Client: The target is a cytokinin riboside 5'-monophosphate phosphoribohydrolase from Erysipelotrichaceae, with this sequence: MKIAVYLGSSYGSQSIFVDGAKQLGRLIGEHGDTLVYGGASVGLMNELAQSALDHGAAVIGVMPRFMIDVNKQRNDLNELIVCKTMSERRNQMKELADGYIALPGGPGTLDEISEIISDSRLHLVQGRIALLSLNGYYAPLKKQFDDMVSNGFMEPMDNLLFARTVQEGYDWIKGESMGRQEKTK

The starting design is a 68-residue minibinder: MSYRIKSFDSEKRTLAVLDEDGNPETIDMEENVYDSLVENLEDEESLSKYELFIDENEIYRLVRLPDQ

This is the structural model for those sequences.
Amino acid sequence: MKIAVYLGSSYGSQSIFVDGAKQLGRLIGEHGDTLVYGGASVGLMNELAQSALDHGAAVIGVMPRFMIDVNKQRNDLNELIVCKTMSERRNQMKELADGYIALPGGPGTLDEISEIISDSRLHLVQGRIALLSLNGYYAPLKKQFDDMVSNGFMEPMDNLLFARTVQEGYDWIKGESMGRQEKTK
Amino acid sequence: MSYRIKSFDSEKRTLAVLDEDGNPETIDMEENVYDSLVENLEDEESLSKYELFIDENEIYRLVRLPDQ
């Protein structure tokens, strides 16, 4: 299964963020999945990619050209995709993946996962979506989504989970509660 | 378009490649794209381990081929 993971380019302030990235990379690798991520060798992105590679995952990095100048894509990936813009990066990651996970991150992570959620409502995306609310990180966002529903701006989404743990979010993406045979082809 | 990489020229920042029919071609690219792709190549003896794809939008895909 190809799993897109959106996450911060820094480590953040809590060890649970790093531990979560390592745990997710391990789960992806141990189950023979493919990681699709932003291609960088910094922060949580590097911890995720290193853990995935260490546990035998295939890893695809997607780098826009202007980010290369900041230096540090990983040079040991199974596939490197170089595109022109952030919009192309988001589109490449979206089209490659069968499921979508957000680890903690900043505004760029929010932009990426919000686009997936919005496109899913339009049936442009078919996979399951999980936000890993480690230590309650995504609780404010979940409340905002609940308010969108209660104020009539969106219907509840059956394929979206705010997970409390990495394991819960991973199992959700793999379809442990519903089965996902058509999505894994 | 799929290519096999034959060599790279550090002065010109170009890749010498073979297309799908085995015809030689030189690929010009932006300096930072060249540098990024070359960093992923181990050495000139390992070039046969990779395939380069370039689409109509100039999206580059450097794929490490499965072990022999």
């Amino acid at each position: 299964m190809k799993i897109a993971v959106y996450l911060g380019s820094s480590y953040g302030s809590q060890s649970i963020f790093v531990d979560g990235a390592k745990q997710l990379g391990r789960l992806i690798g141990e189950h023979g999945d493919t990681l699709v991520y932003g291609g960088a060798s910094v922060g949580l992105m590097n911890e995720l990619a290193q853990s995935a590679l260490d546990h035998g995952a295939a890893v695809i990095g997607v780098m826009p050209r202007f980010m290369i100048d900041v230096n540090k894509q990983r040079n040991d990936l199974n596939e490197l995709i170089v595109c022109k813009t952030m919009s192309e990066r988001r589109n490449q990651m979206k089209e490659l993946a069968d499921g979508y996970i957000a680890l903690p991150g900043g505004p760029g992570t929010l932009d990426e996962i919000s686009e997936i959620i919005s496109d899913s409502r339009l049936h442009l995306v078919q996979g399951r979506i999980a936000l890993l609310s480690l230590n309650g990180y995504y609780a404010p966002l979940k409340k905002q989504f609940d308010d969108m529903v209660s104020n009539g701006f969106m219907e509840p989404m059956d394929n979206l989970l705010f997970a409390r743990t990495v394991q819960e979010g991973y199992d959700w993406i793999k379809g442990e509660s519903m089965g996902r045979q058509e999505k894994t082809k | 378009m799929s290519y096999r990489i034959k060599s790279f020229d550090s002065e010109k920042r170009t890749l010498a490649v073979l297309d799908e029919d085995g015809n030689p071609e030189t690929i010009d690219m932006e300096e930072n794209v060249y540098d990024s792709l070359v960093e992923n190549l181990e050495d000139e003896e390992s070039l046969s381990k990779y395939e380069l794809f370039i689409d109509e939008n100039e999206i580059y895909r450097l794929v490490r081929l499965p072990d022999q």

Where does it sit?

Consultant: The site is the target's strand from E79 to C83, the preceding loop, and helical residues including R65, I68, D69 and Q92. The binder's fifth strand pairs with the target's strand, and its first helix lies alongside. All structures and outcomes here are computed predictions, not assay measurements.

Client: Would the binder substitutions V33T/S36N/N57E/V63M be considered affinity-maturing?

Consultant: No, predicted affinity erodes sharply. Originally, V33 rests against the target's R65 and V82, S36 touches I68 and hydrogen-bonds to Q73, N57 grazes K84, and V63 meets E79. The variant has no reliable placement, and no single substitution can be blamed.

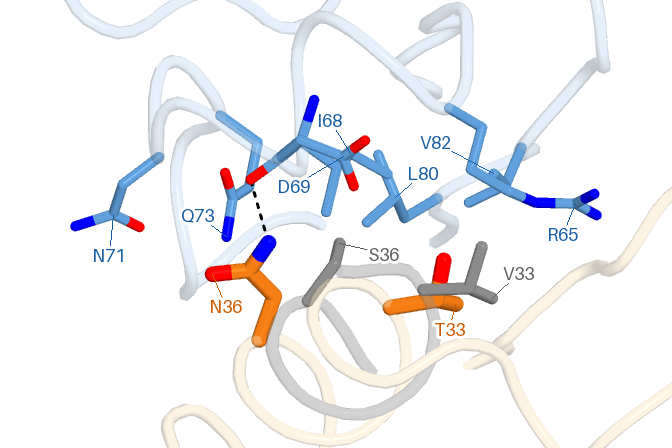
S36N and V33T near target R65, I68, Q73 and V82, with old side chains gray, new ones orange and target residues blue. Throughout, dashed lines are the polar contacts of just the one model drawn; the text counts only contacts that most of the models share.

Client: Does R61H improve binding, or is it a liability?

Consultant: It's a major predicted liability. On the pairing strand, the binder's R61 forms a salt bridge with the target's E79 and lies against I81. Histidine is shorter and mostly uncharged, which may explain why the model cannot dock it convincingly.

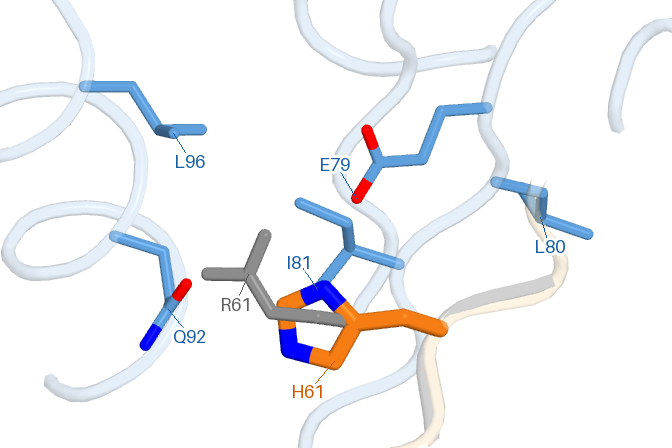
R61H with target E79, L80 and I81.

Client: How would you characterise the impact of E30V on the bound state?

Consultant: The modelled bound state is essentially unaltered. The binder's E30, in a loop, makes a salt bridge with the target's R65, which valine merely brushes. That charge pair seems dispensable, perhaps because water competes for it.

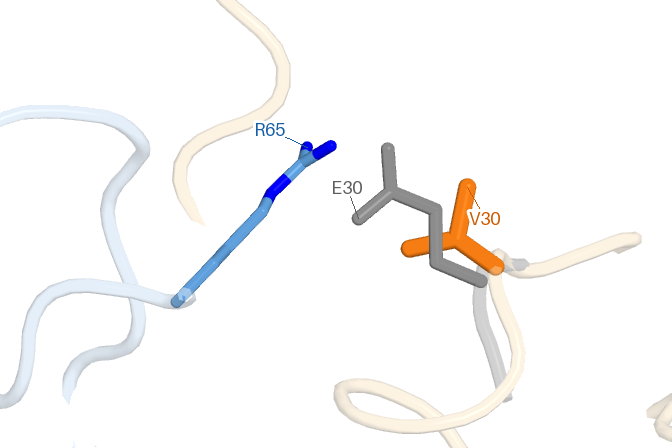
E30V with target R65.

Client: True or false: E39D strengthens binding to the target.

Consultant: False; predicted binding is essentially unchanged. E39 in the binder's helix hydrogen-bonds to the target's Q73, while the shorter aspartate only skims Q73 and N75. That bond apparently contributes little.

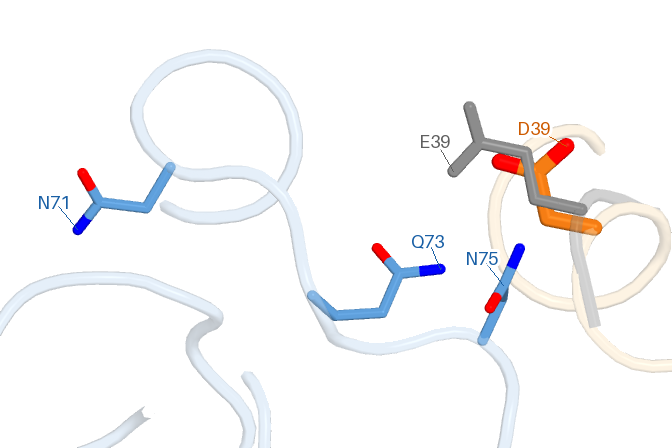
E39D with target N71, Q73 and N75.

Client: Would E30L mature affinity?

Consultant: No, computed affinity stays flat. Leucine gives up the salt bridge but leans against the target's R65 and V82. As with valine, a hydrophobic side chain is tolerated without reward.

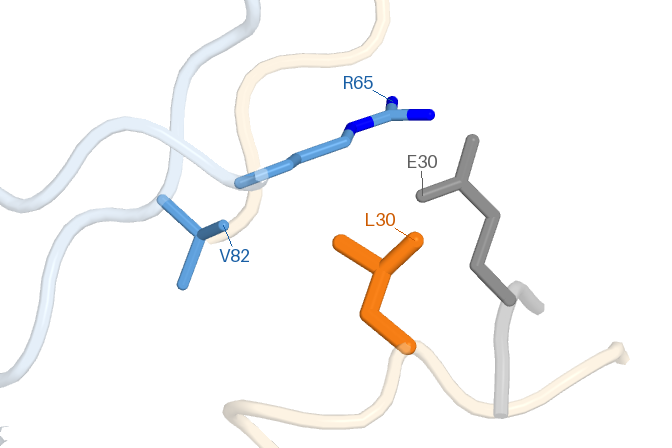
E30L with target R65 and V82, the old binder overlaid on the new pose.

Client: Is N40M an improvement or a liability?

Consultant: It improves predicted binding and becomes the running best. In the binder's helix, N40 touches the target's loop at N75, whereas methionine reaches E79 and L80 on the strand. Its flexible, nonpolar side chain plausibly suits that leucine. The gain comes even though the binder's N32 and E39 lose their hydrogen bonds to D69 and Q73, respectively.

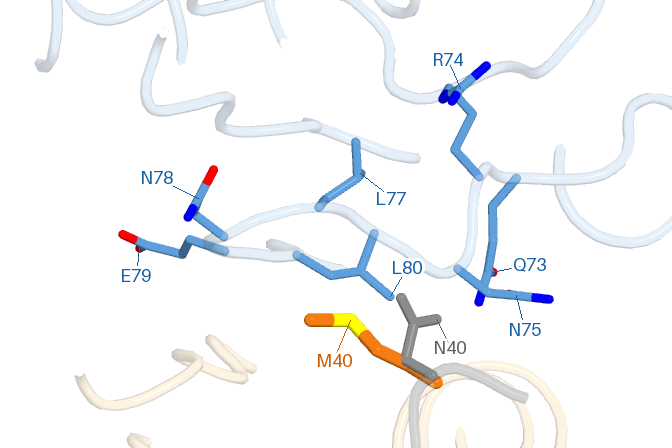
N40M with target N75, E79 and L80.

Client: What does N57D do to the bound state?

Consultant: The predicted bound state is about the same. Either residue in this binder loop hardly reaches the target's K84, so the added negative charge finds no close partner.

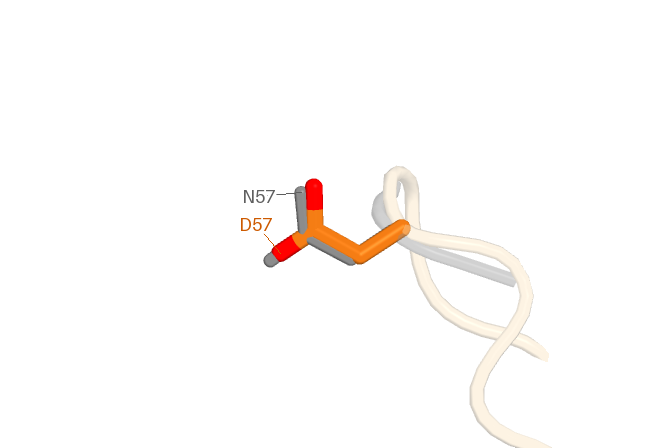
N57D, with no target residue near enough to draw.

Client: True or false: R61M strengthens binding.

Consultant: False; modelled binding gets weaker. Methionine preserves the contact with the target's I81 but cannot form the salt bridge to E79. Length and hydrophobic contact alone do not seem to replace arginine's charge.

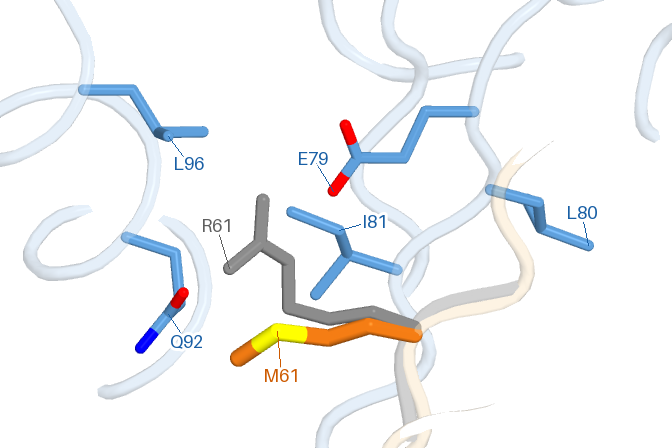
R61M with target E79, I81 and Q92.

Client: Would R61L count as affinity-maturing?

Consultant: No, expected affinity falls steeply, and no dependable pose remains. Like histidine and methionine, leucine lacks a firm positive charge for the target's E79. Methionine may suffer least because its unbranched chain best mimics arginine's stem against I81.

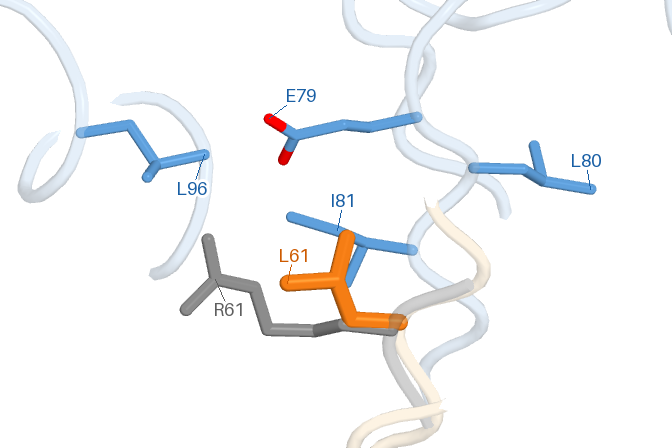
R61L with target E79, L80 and I81.

Client: Does N57W help binding or hurt it?

Consultant: Neither; it's predicted to be neutral. Even tryptophan makes only glancing contact with the target's K84, suggesting that this side chain sits outside the main interface.

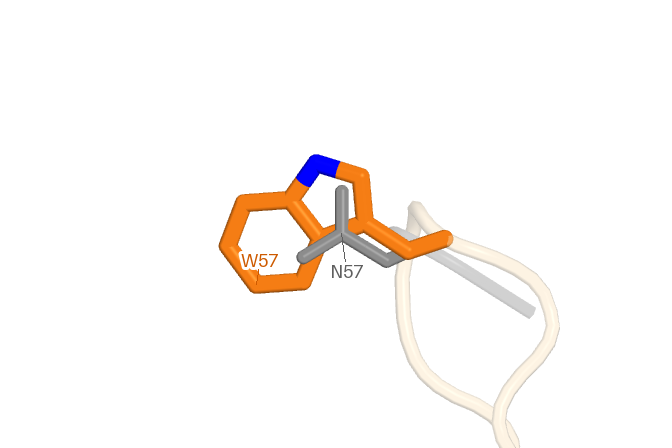
N57W, with no target residue within drawing range.

Client: How does I59R affect the bound state?

Consultant: The computed bound state is destabilised. On the binder's pairing strand, I59 nestles against the target's C83 and Q92. Arginine keeps both, adds I81 and hydrogen-bonds to Q92. Elsewhere, the binder's N32 regains its bond to D69, while M40 loses touch with E79. The extra contacts don't explain the decline, though partly burying a charge in place of a compact hydrophobic group may be costly.

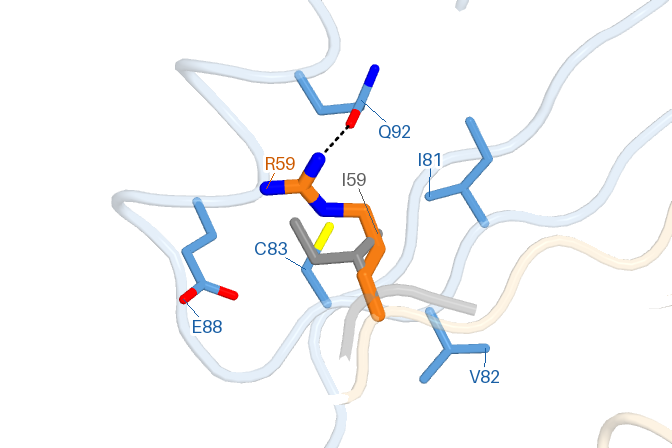
I59R with target I81, C83, E88 and Q92.

Client: True or false: S36A strengthens binding.

Consultant: True, predicted binding improves, making this the running best, with N40M retained. Alanine keeps serine's contact with the target's I68 but drops the hydrogen bonds to Q73. Meanwhile, the binder's N32 and E39 recover their bonds to D69 and Q73. Alanine favors helices and suits a nonpolar neighbour, so it may seat this helix better.

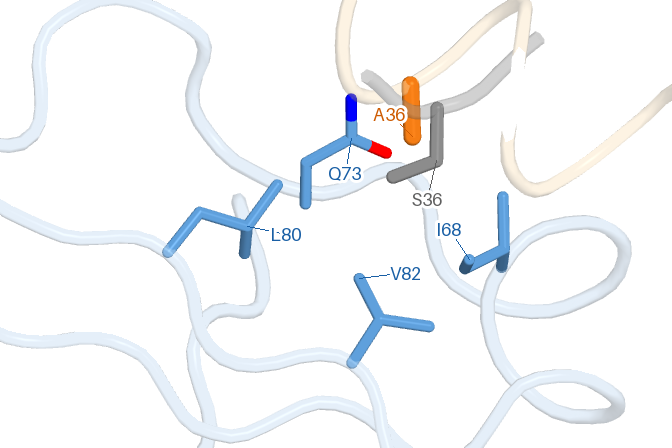
S36A with target I68, Q73, L80 and V82.

Client: Would D28P/E30D/V33T/E42G be an affinity-maturing change?

Consultant: Yes, it matures predicted affinity, and all four substitutions join the running best. The binder's D30 keeps the salt bridge to the target's R65 and also rests against it. T33 retains V82 but lets go of R65, which the binder's N32 now lies against, while its E58 loses both a salt bridge and a backbone hydrogen bond to R65. Positions 28 and 42 make no lasting target contact before or after. Credit cannot be divided, but V33T, also present in the first round, is evidently tolerable in this setting.

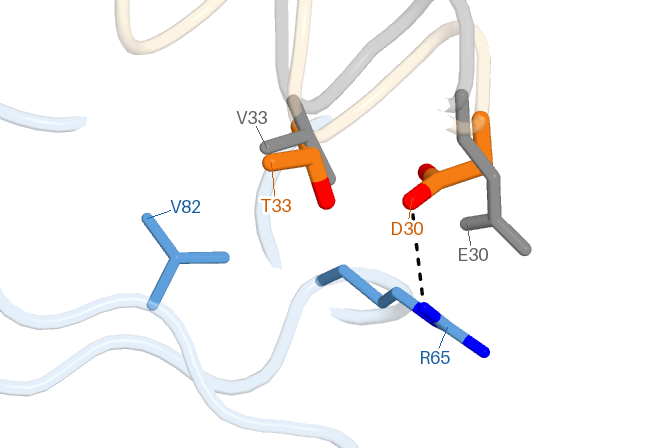
V33T and E30D with target R65 and V82.

Client: Is I54V a benefit or a liability?

Consultant: Neither; the prediction is neutral. This position on the binder's fourth strand has no sustained contact with the target as either residue, and trimming a methyl group appears harmless.

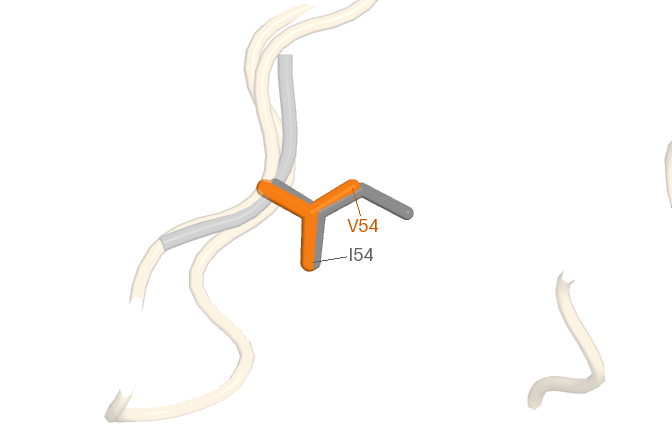
I54V, with no target residue close enough to show.

Client: How would you characterise the impact of E58R/Y60T/L62Y/R64L on the bound state?

Consultant: The modelled bound state is severely destabilised, with no trustworthy pose. In the running best, E58 grazes the target's V82, while Y60, L62 and R64 pair backbone to backbone with V82, L80 and N78, respectively. Such bonds need no particular side chain, so the substitutions may disturb the strand's shape or fit. This round cannot single out a culprit.

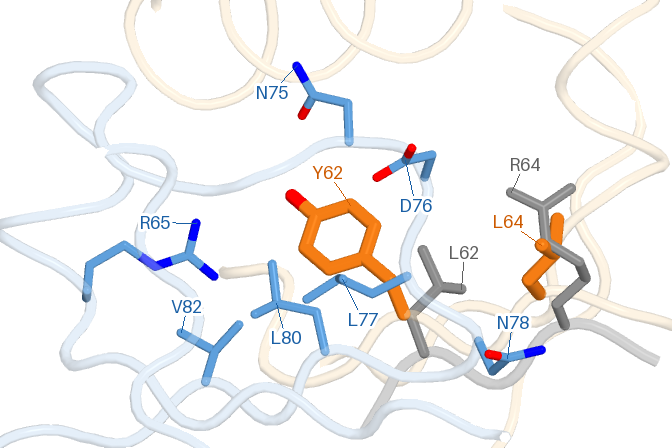
L62Y and R64L with target N78, L80 and V82.

Client: True or false: N32I/Y60W/V63Q/R64H strengthens binding.

Consultant: False; predicted binding gets much weaker. W60 and H64 preserve the backbone pairing, and Q63 still meets the target's E79. In the binder's helix, I32 touches R65, I68 and D69 but cannot make asparagine's hydrogen bonds to D69 and the R65 backbone. The binder's T33 also loses V82, while M40 picks up N75. The lost hydrogen bonds are a plausible cause, but N32I is never tested alone.

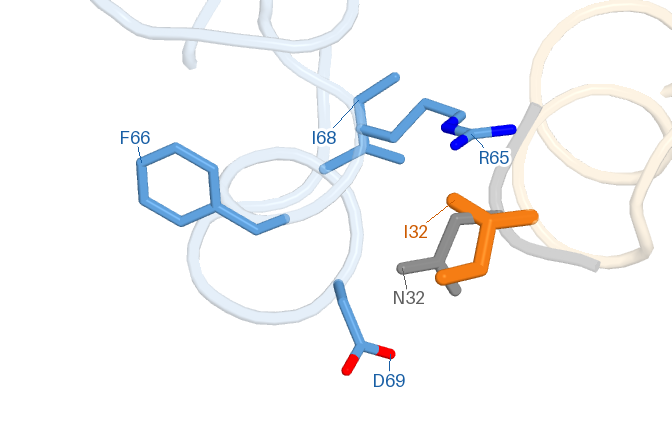
N32I with target R65, F66, I68 and D69.

Client: Would D43S mature affinity?

Consultant: No, expected affinity stays flat. Neither aspartate nor serine in this binder loop engages the target consistently, so removing the charge seems immaterial.

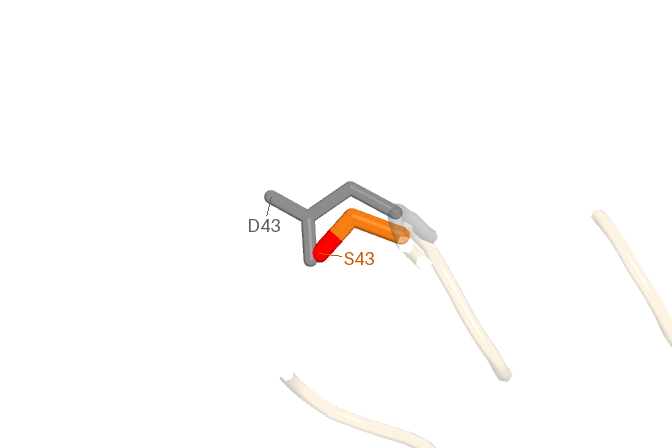
D43S, with no target residue nearby to draw.

Client: Which design comes out best overall?

Consultant: The one carrying D28P/E30D/V33T/S36A/N40M/E42G. Its predicted binding is far better than the starting design's, and its interface is modelled with confidence. Its sequence is: MSYRIKSFDSEKRTLAVLDEDGNPETIPMDENTYDALVEMLGDEESLSKYELFIDENEIYRLVRLPDQ

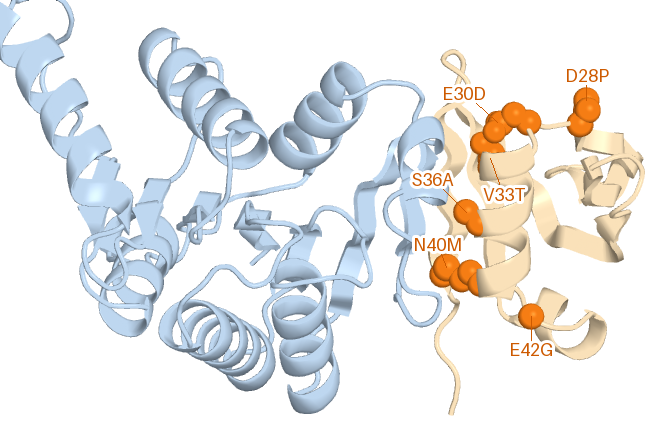
The final complex, with the target pale blue, the binder pale orange and side chains that differ from the start as orange spheres.

Client: So what does this target want from a binder?

Consultant: The predictions favor a paired strand supported by a helix. On the strand, the binder's Y60, L62 and R64 hydrogen-bond through their backbones to the target's V82, L80 and N78. Position 61 favors arginine, long and positive, for E79 and I81. At 59, compact, hydrophobic isoleucine suits C83 and Q92 better than arginine does.

On the helix, they favor small alanine at 36 against the target's I68, and flexible, nonpolar methionine at 40 against E79 and L80. The best design also has T33 against V82, and N32 hydrogen-bonding to D69 and the R65 backbone, though neither is tested alone. Its D30 and E39 form salt bridges with R65 and K72, but the single substitutions tried at binder positions 30 and 39 make little difference, as do those at 43, 54 and 57.

The predictions argue against replacing R61 or putting arginine at 59, and every round that changes several interface residues including one on the pairing strand fares much worse. An extra hydrogen bond or contact does not by itself signal better predicted binding.